The starting design is a 63-residue minibinder whose two helices lie against a bacterial S-adenosyl-L-methionine-dependent methyltransferase. All structures and outcomes here are computed predictions, and none comes from an experiment.

Target: MVKLPAVARTAIGPIAIAAIEQHVPANQRLVRDDLAVRMLPRRVRLVVGMCRWRPVREWLAGLVNRSAPGLWGSMLCRKRYADDQVSAAVQARINQVVVLGSGFDTRARRLVVPAGASAFEVDLPASIDHKRKVTRDRGPAGVRLVAVDFRTDDLAECLAAAGFRMDEPAMVVWEAVTQYLTEDGVRRTLASLGRLPAGSRLIFTYIRADFLDGRELYGAGALRRWFVTRQRLWHFGIAPEDVDGLLREYGWVEREQVGPTEYQHRYVRPAARELPTSEIERFVYAVKP

Starting design: DDDDDDDDDEKKRNRIDFLLVVILFIIVVNFGKNGDDDDDDDDEFELDFLKEMFEFFIDIFLN

Co-folded model of the target and the binder:
């Protein structure tokens, strides 16, 4: 068994938070994900089960939010945004969906396969092997698991080998990945995605450059100390105003950026929740003209 | 008075939260030790995750 790298363990938290959200009453639930709990290791499932009681759930969310104000709420809103964008893409008859750095994500299984679209999940070889084991997914379920080492492999070639059609429009989901790459790695990925035809859609998240650089902490000093200083896992950040220019270099046009204000307006307030949201990560929606 | 009460309340909350994190870690780490040999690699991955989360949260209380 190939040992999973430390970065792979970072995927557990977000899916655990999604699983815990299923304990929230349906009319207040931000993300619907009945598969999330199945992706989790046994002991983490115990924690999820304990969180069915509101005081335990709120206590844990409070601990997470002490590392970064609004982190819990923003992880939920991020997942909701990606779900909505993927659903919109398949409803618009984009028939291929690629999830880059899929981790333990369930979105392709929940939203892409049932809509009759082709689903591709891309991650490091060890992560893909682990996901096959956990899900017992063997391809007939419609999700194609694609092992790629982003440092050495050509993303487009690996996708093509799995049946992906570079000449057809695609929806690309690049959630919670860019900060783990170097700038060169981000640019190589954008160059590969730049080959996609008009009508293709891209959503991705990024960490603000001022946070990554330590110029503005937004109350999240503990989170920065862990990911940037101690673990040295986060390498890339960008200023919100620079995103459009970067995308245009590779043939993409920014349609919107979504951060804490938009999360509150679109998701938190309509659900009648009191859930803070974080400044440090933003979602971008782009189209290929 | 209000300023002192806020500081004391935060320190008390930190001590309670520290104890609860320690207790949770002990309970969770010892869960399921019996009878699942097929998950040795999953156990290592999971225990590494739990140790990292424990270290992360304890660091919050010490800083």
């Amino acid at each position: 068994m190939v040992k999973l790298p430390a970065v792979a363990r970072t995927a557990i938290g977000p899916i655990a938070i999604a699983a815990i959200e299923q304990h929230v009453p349906a009319n207040q639930r931000l993300v619907r994900d009945d598969l999330a709990v199945r992706m989790l290791p046994r002991r983490v499932r115990l924690v999820v089960g304990m969180c069915r009681w509101r005081p335990v759930r709120e206590w844990l969310a409070g601990l997470v939010n002490r590392s970064a104000p609004g982190l819990w709420g923003s992880m939920l809103c991020r997942k909701r945004y990606a779900d909505d964008q993927v659903s919109a893409a398949v409803q618009a008859r984009i028939n291929q969906v690629v999830v880059l750095g899929s981790g333990f994500d369930t979105r392709a299984r929940r939203l892409v396969v049932p809509a009759g679209a082709s689903a591709f999940e891309v991650d490091l070889p060890a992560s893909i092997d682990h996901k096959r084991k956990v899900t017992r997914d063997r391809g007939p379920a419609g999700v194609r698991l694609v092992a790629v080492d982003f440092r050495t492999d050509d993303l487009a070639e690996c996708l093509a080998a799995a049946g992906f059609r570079m000449d057809e429009p695609a929806m690309v989901v690049w959630e919670a990945v860019t900060q783990y790459l170097t700038e060169d790695g981000v640019r190589r990925t954008l160059a590969s995605l730049g080959r996609l035809p008009a009508g293709s859609r891209l959503i991705f998240t990024y960490i603000r450059a001022d946070f990554l650089d330590g110029r503005e902490l937004y109350g999240a000093g503990a989170l920065r100390r862990w990911f940037v200083t101690r673990q040295r896992l986060w390498h890339f950040g960008i200023a919100p105003e620079d995103v459009d220019g970067l995308l245009r270099e590779y043939g993409w046009v920014e349609r919107e950026q979504v951060g804490p204000t938009e999360y509150q307006h679109r998701y938190v307030r309509p659900a009648a929740r009191e859930l803070p949201t974080s400044e440090i990560e933003r979602f971008v929606y782009a189209v290929k003209p | 008075d209000d300023d002192d009460d806020d500081d004391d309340d935060e320190k008390k909350r930190n001590r309670i939260d520290f104890l609860l994190v320690v207790i949770l870690f002990i309970i969770v780490v010892n869960f399921g030790k019996n009878g699942d040999d097929d998950d040795d690699d999953d156990d290592e991955f999971e225990l590494d995750f739990l140790k990292e989360m424990f270290e992360f949260f304890i660091d919050i209380f010490l800083n």

Binder helix 1 lays aliphatic side chains on target V47, M50 and W59, and the connecting loop passes target R42 and R43. Helix 2 sets F45 and F49 against target R9 and I12, and F56 against target L223 and W226. Its acidic residues pair with target arginines. Mutations are always in the binder, and each variant is compared with the baseline, the best design so far.

## Variant 1

F31Y/G32P/E46D/E52D scores below the baseline. The model cannot place it reliably, so its contacts are unknown. Binder E46 originally hydrogen-bonds to the backbone of target R42, R43 and V44. A shorter aspartate might hold its charge awkwardly there, but that effect is not isolated.

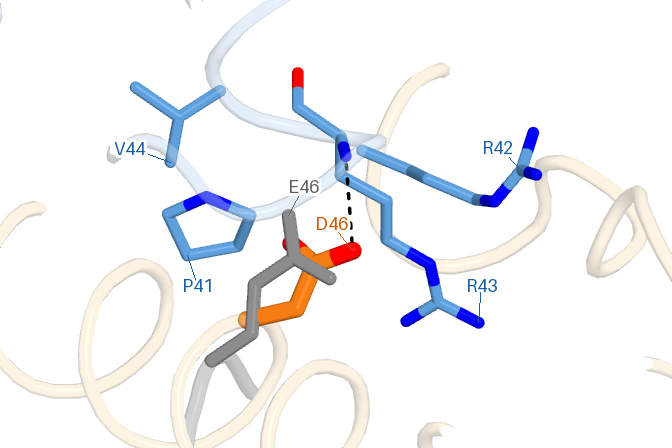
E46D beside target P41, R42, R43 and V44, with the old side chain gray, the new one orange and target residues blue. The close-ups each come from a single predicted structure, whose polar contacts are dashed; the description keeps to bonds found in a majority of the models.

## Variant 2

With E46Q/F49L/F61Q, predicted affinity is far lower, and no dependable pose emerges. In the baseline, binder F49 rests on target R9, I12 and V44, and binder F61 on target L63. Removing both rings may leave these surfaces poorly covered.

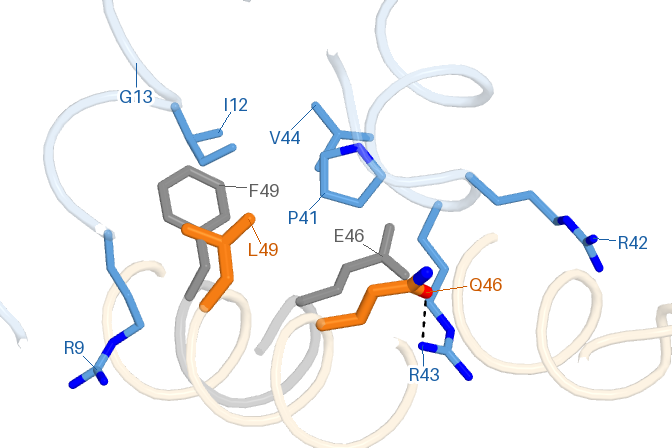
E46Q and F49L near target R9, I12 and P41 to V44.

## Variant 3

V28Y/L50Q/F61L is much less likely to bind, by the model, and its placement is uncertain. Binder V28 and L50 normally both touch target R43, with the valine also reaching target V47. Tyrosine could crowd this site, while glutamine makes it more polar.

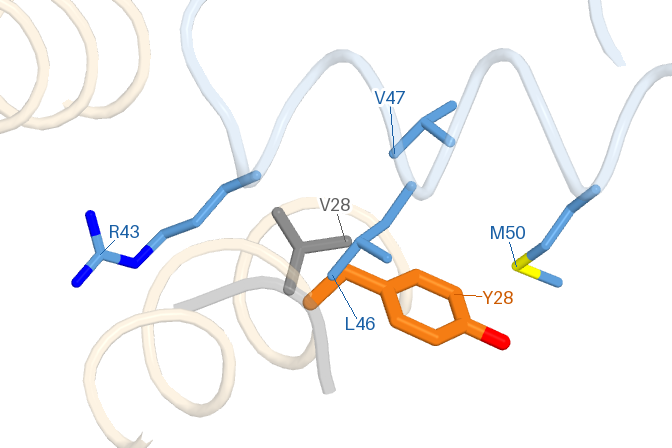
V28Y with target R43, L46, V47 and M50.

## Variant 4

The predicted effect of F45N/E46R/F56Y is strongly negative. With no trustworthy new pose, only the old contacts offer clues. Asparagine probably cannot fill the site of binder F45 among target L4, A8, R9, I12 and F104, and E46R puts a positive charge where target R43 had an acidic partner.

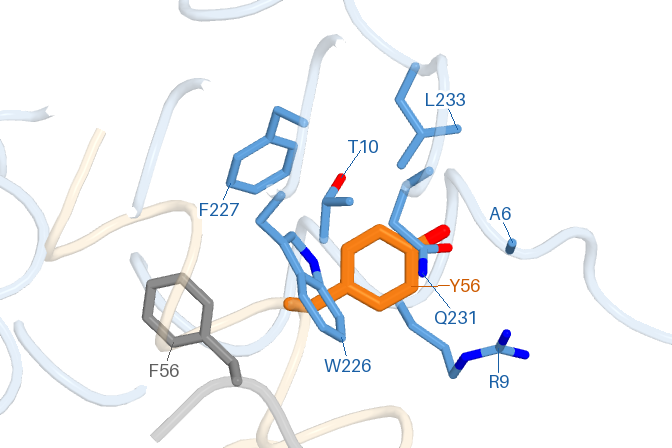
F56Y, laid onto the baseline pose, with target residues including R9, W226 and F227.

## Variant 5

D36E/D42W/F56V is expected to be a much weaker binder, and the model settles on no clear arrangement. Valine is probably too short to span target S67, L223 and W226 as binder F56 does. D42W also replaces a hydrogen-bond partner of target H130 with a bulky ring.

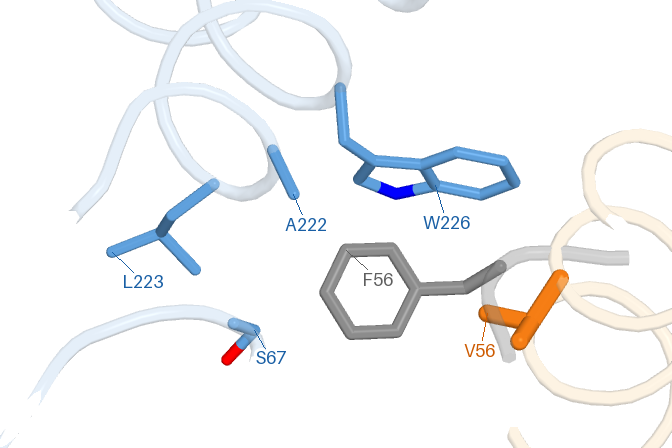
F56V, laid onto the baseline pose, with target S67, A222, L223 and W226.

## Variant 6

L24E/D36A/F56Y scores far below the baseline, which is still the starting design. Its binding geometry is unresolved. L24E brings a charge to a position lying against target M50 and W59, a plausible penalty, and D36A removes the carboxylate that pairs with target R42.

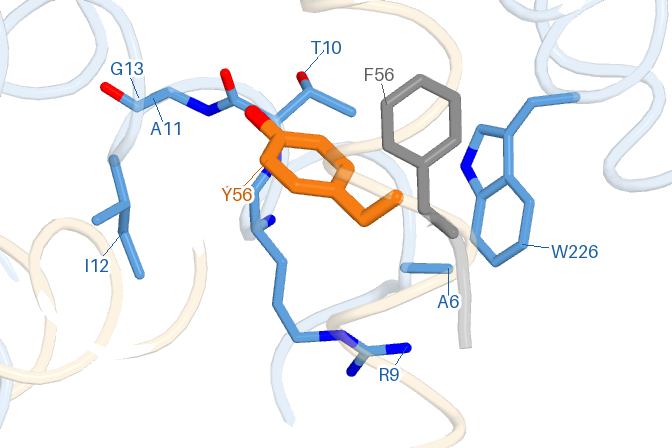
F56Y, superposed on the baseline pose, with target residues including R9, I12 and W226.

## Variant 7

F31Y/D37E/D42E/E52D scores above the baseline and replaces it. Binder Y31 keeps the contacts with target R43 and L46 but no longer leans on target R42. Binder D52 retains the salt bridge to target R9 and still touches target W226. Neither new glutamate has a steady partner, and the hydrogen bond to target H130 is gone. These contacts do not explain the gain.

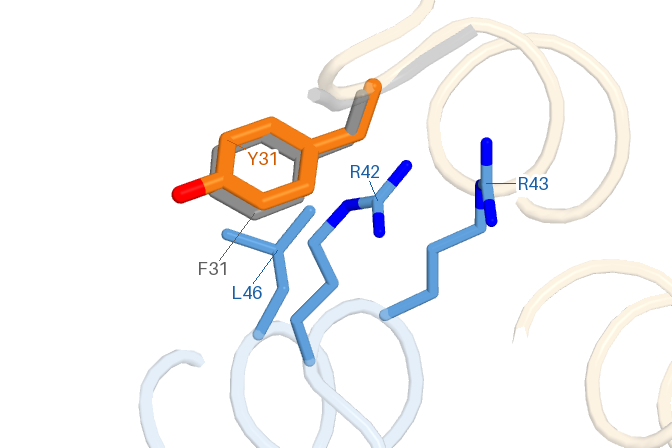
F31Y with target R42, R43 and L46.

## Variant 8

Predicted affinity is much lower for D48F/F57A/I60L, which cannot be positioned with confidence. Phenylalanine cannot reproduce the salt bridges from binder D48 to target K3 and R9, and F57A removes a ring from target L63 and V64. Either loss could contribute.

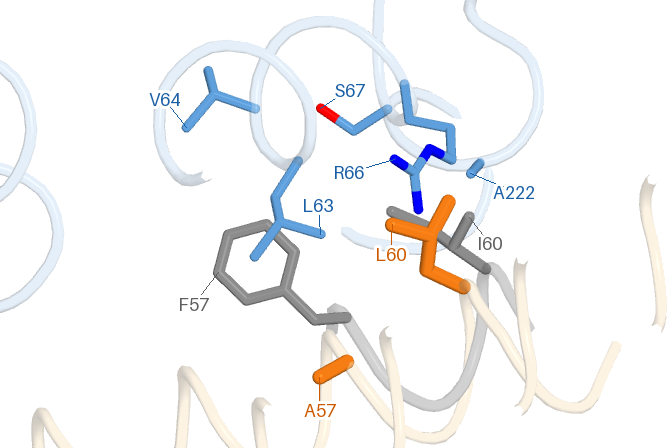
I60L and F57A with target L63, V64, R66, S67 and A222.

## Variant 9

By the model, Y31R/L47M/L50G/F56V is far less likely to bind, and it has no reliable pose. Binder R31 may be repelled by target R42 and R43, and glycine at position 50 may loosen helix 2. F56V again takes an aromatic neighbor from target W226.

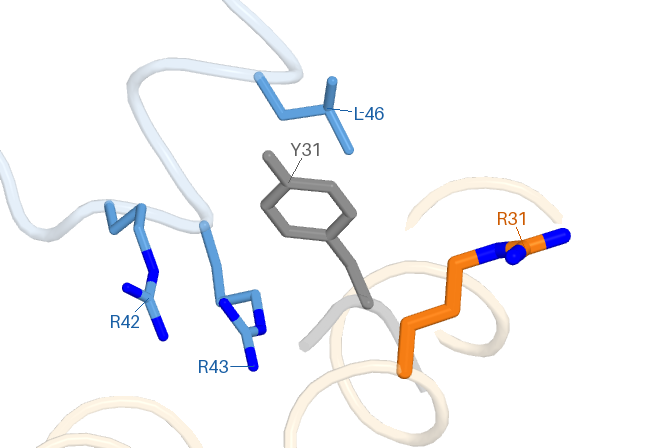
Y31R with target R42, R43 and L46.

## Variant 10

D41F/F45L/E55D has a negative predicted effect. Binder F41 and D55 keep their predecessors' contacts with target M1 and W226, respectively. Binder L45 still touches target L4, R9 and H130 but no longer reaches A8, I12 or F104, which suggests an underfilled site. Nearby losses include the salt bridge from binder D48 to target R9.

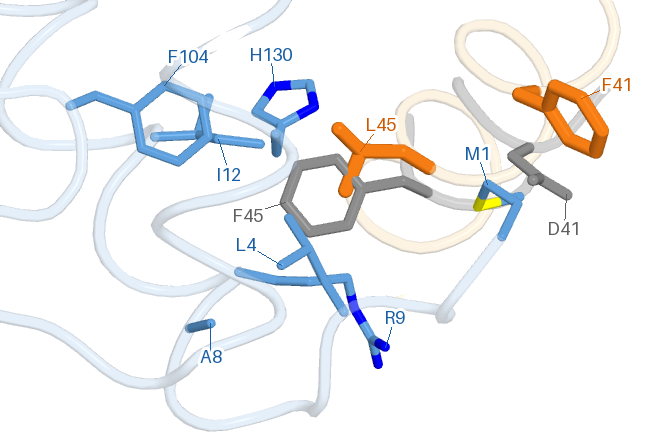
F45L and D41F with target M1, L4, A8, R9, I12, F104 and H130.

## Variant 11

L20Y/Y31F/F49M is expected to be a far weaker binder. Binder Y20 stays on target W59, and binder F31 recovers its original contacts. Binder M49 touches target I12 and P41 but gives up R9 and V44, while binder F45 loses target A8 and I12. Poorer packing in this region is a plausible cause, though the mutations are not tested separately.

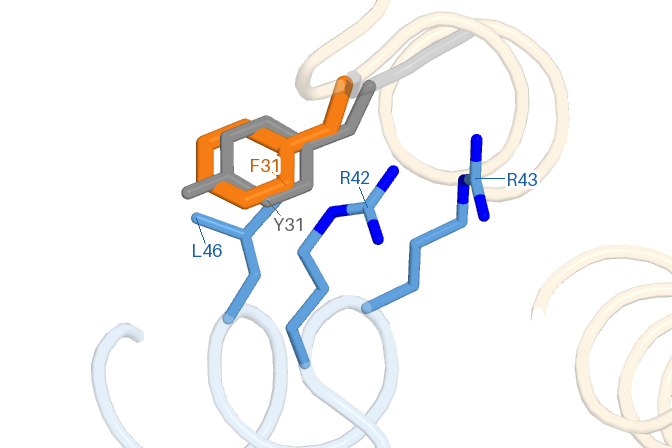
Y31F with target R42, R43 and L46.

## Variant 12

Predicted affinity is higher for R13Q/I58L/I60Y, the new baseline. Binder Y60 keeps the isoleucine's contacts with target R66 and S67, reaches target A222, and hydrogen-bonds to the backbone of target R66. Binder Q13 now lies against that arginine too, perhaps helped by removal of a like charge. Both changes may contribute, despite a lost hydrogen bond from binder N14. Binder position 58 makes no lasting contact before or after.

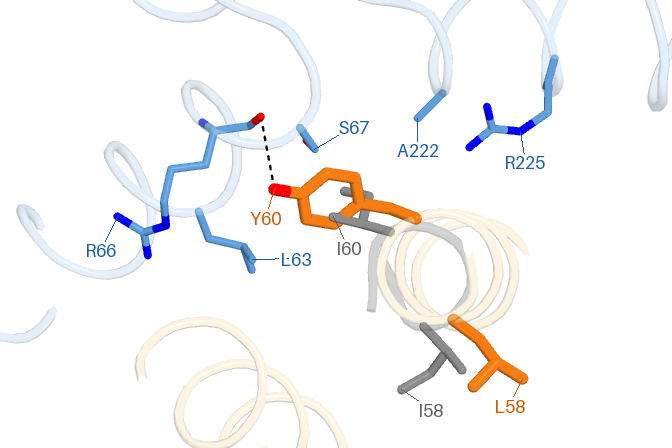
I60Y and I58L with target L63, R66, S67, A222 and R225.

## Variant 13

D17Y/E55M/D59E scores below the baseline. Binder Y17 lies against target W59, L63 and R66 but lacks the aspartate's hydrogen bond and salt bridge. Binder E59 pairs with target R230 but not R225, and binder M55 stays on target W226. The lost polar pairings may outweigh the added packing.

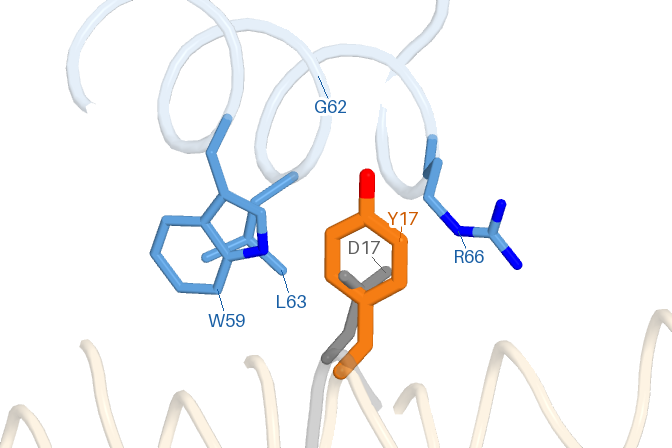
D17Y with target W59, G62, L63 and R66.

## Variant 14

The predicted effect of G32P/E46A/F49W is positive, and these mutations are kept. Binder W49 meets target R9, I12 and V44 as phenylalanine did, possibly filling the site more fully. Binder P32 preserves a backbone hydrogen bond to target R42 and may stiffen the loop. Binder A46 still touches target P41 and R43 without the glutamate's hydrogen bonds or salt bridge, so these appear dispensable in this combination.

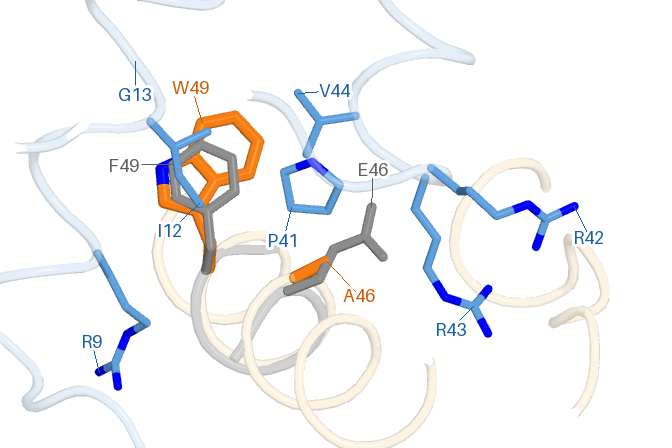
E46A and F49W near target R9, I12 and P41 to V44.

## The final design and what the target favors

Variant 14 is the best design overall, with predicted affinity far higher than at the start. It accumulates R13Q/F31Y/G32P/D37E/D42E/E46A/F49W/E52D/I58L/I60Y from variants 7, 12 and 14.

Final design: DDDDDDDDDEKKQNRIDFLLVVILFIIVVNYPKNGDEDDDDEDEFALDWLKDMFEFFLDYFLN

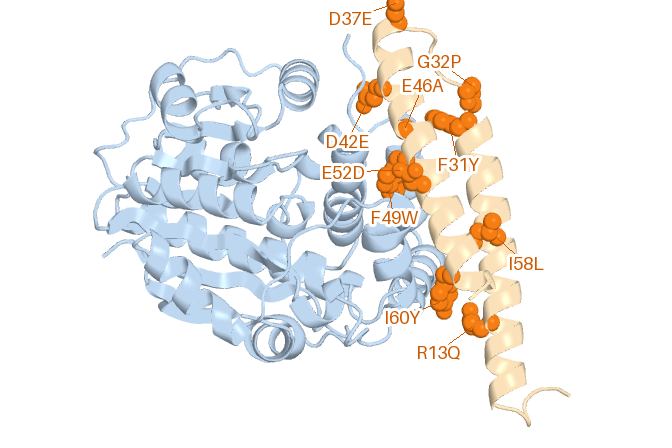
The final complex, with the target pale blue, the binder pale orange and side chains that differ from the start as orange spheres.

Because mutations always come in groups, preferences at single positions are inferences. F31Y, G32P and E52D, for example, appear both in the lower-scoring variant 1 and in the final design.

The predictions favor large aromatic side chains along binder helix 2. These are phenylalanine at 45 and tryptophan at 49 around target I12, phenylalanine at 56 by target W226, phenylalanines at 57 and 61 on target L63, and tyrosine at 60 by target R66. They also favor keeping binder L24, V28 and L50 aliphatic, and aspartates at binder 17, 52 and 59 to pair with target R66, R9 and R225/R230, respectively. Binder position 46 can be small and neutral, at least alongside P32 and W49.

The changes to avoid, by the model, are shrinking the aromatic anchors, putting charge against target M50 and W59, placing arginine near target R42 and R43, and trading the salt bridge at binder 17 for bulk. Even tyrosine at binder 56 warrants caution, since both variants carrying it score far below their baseline.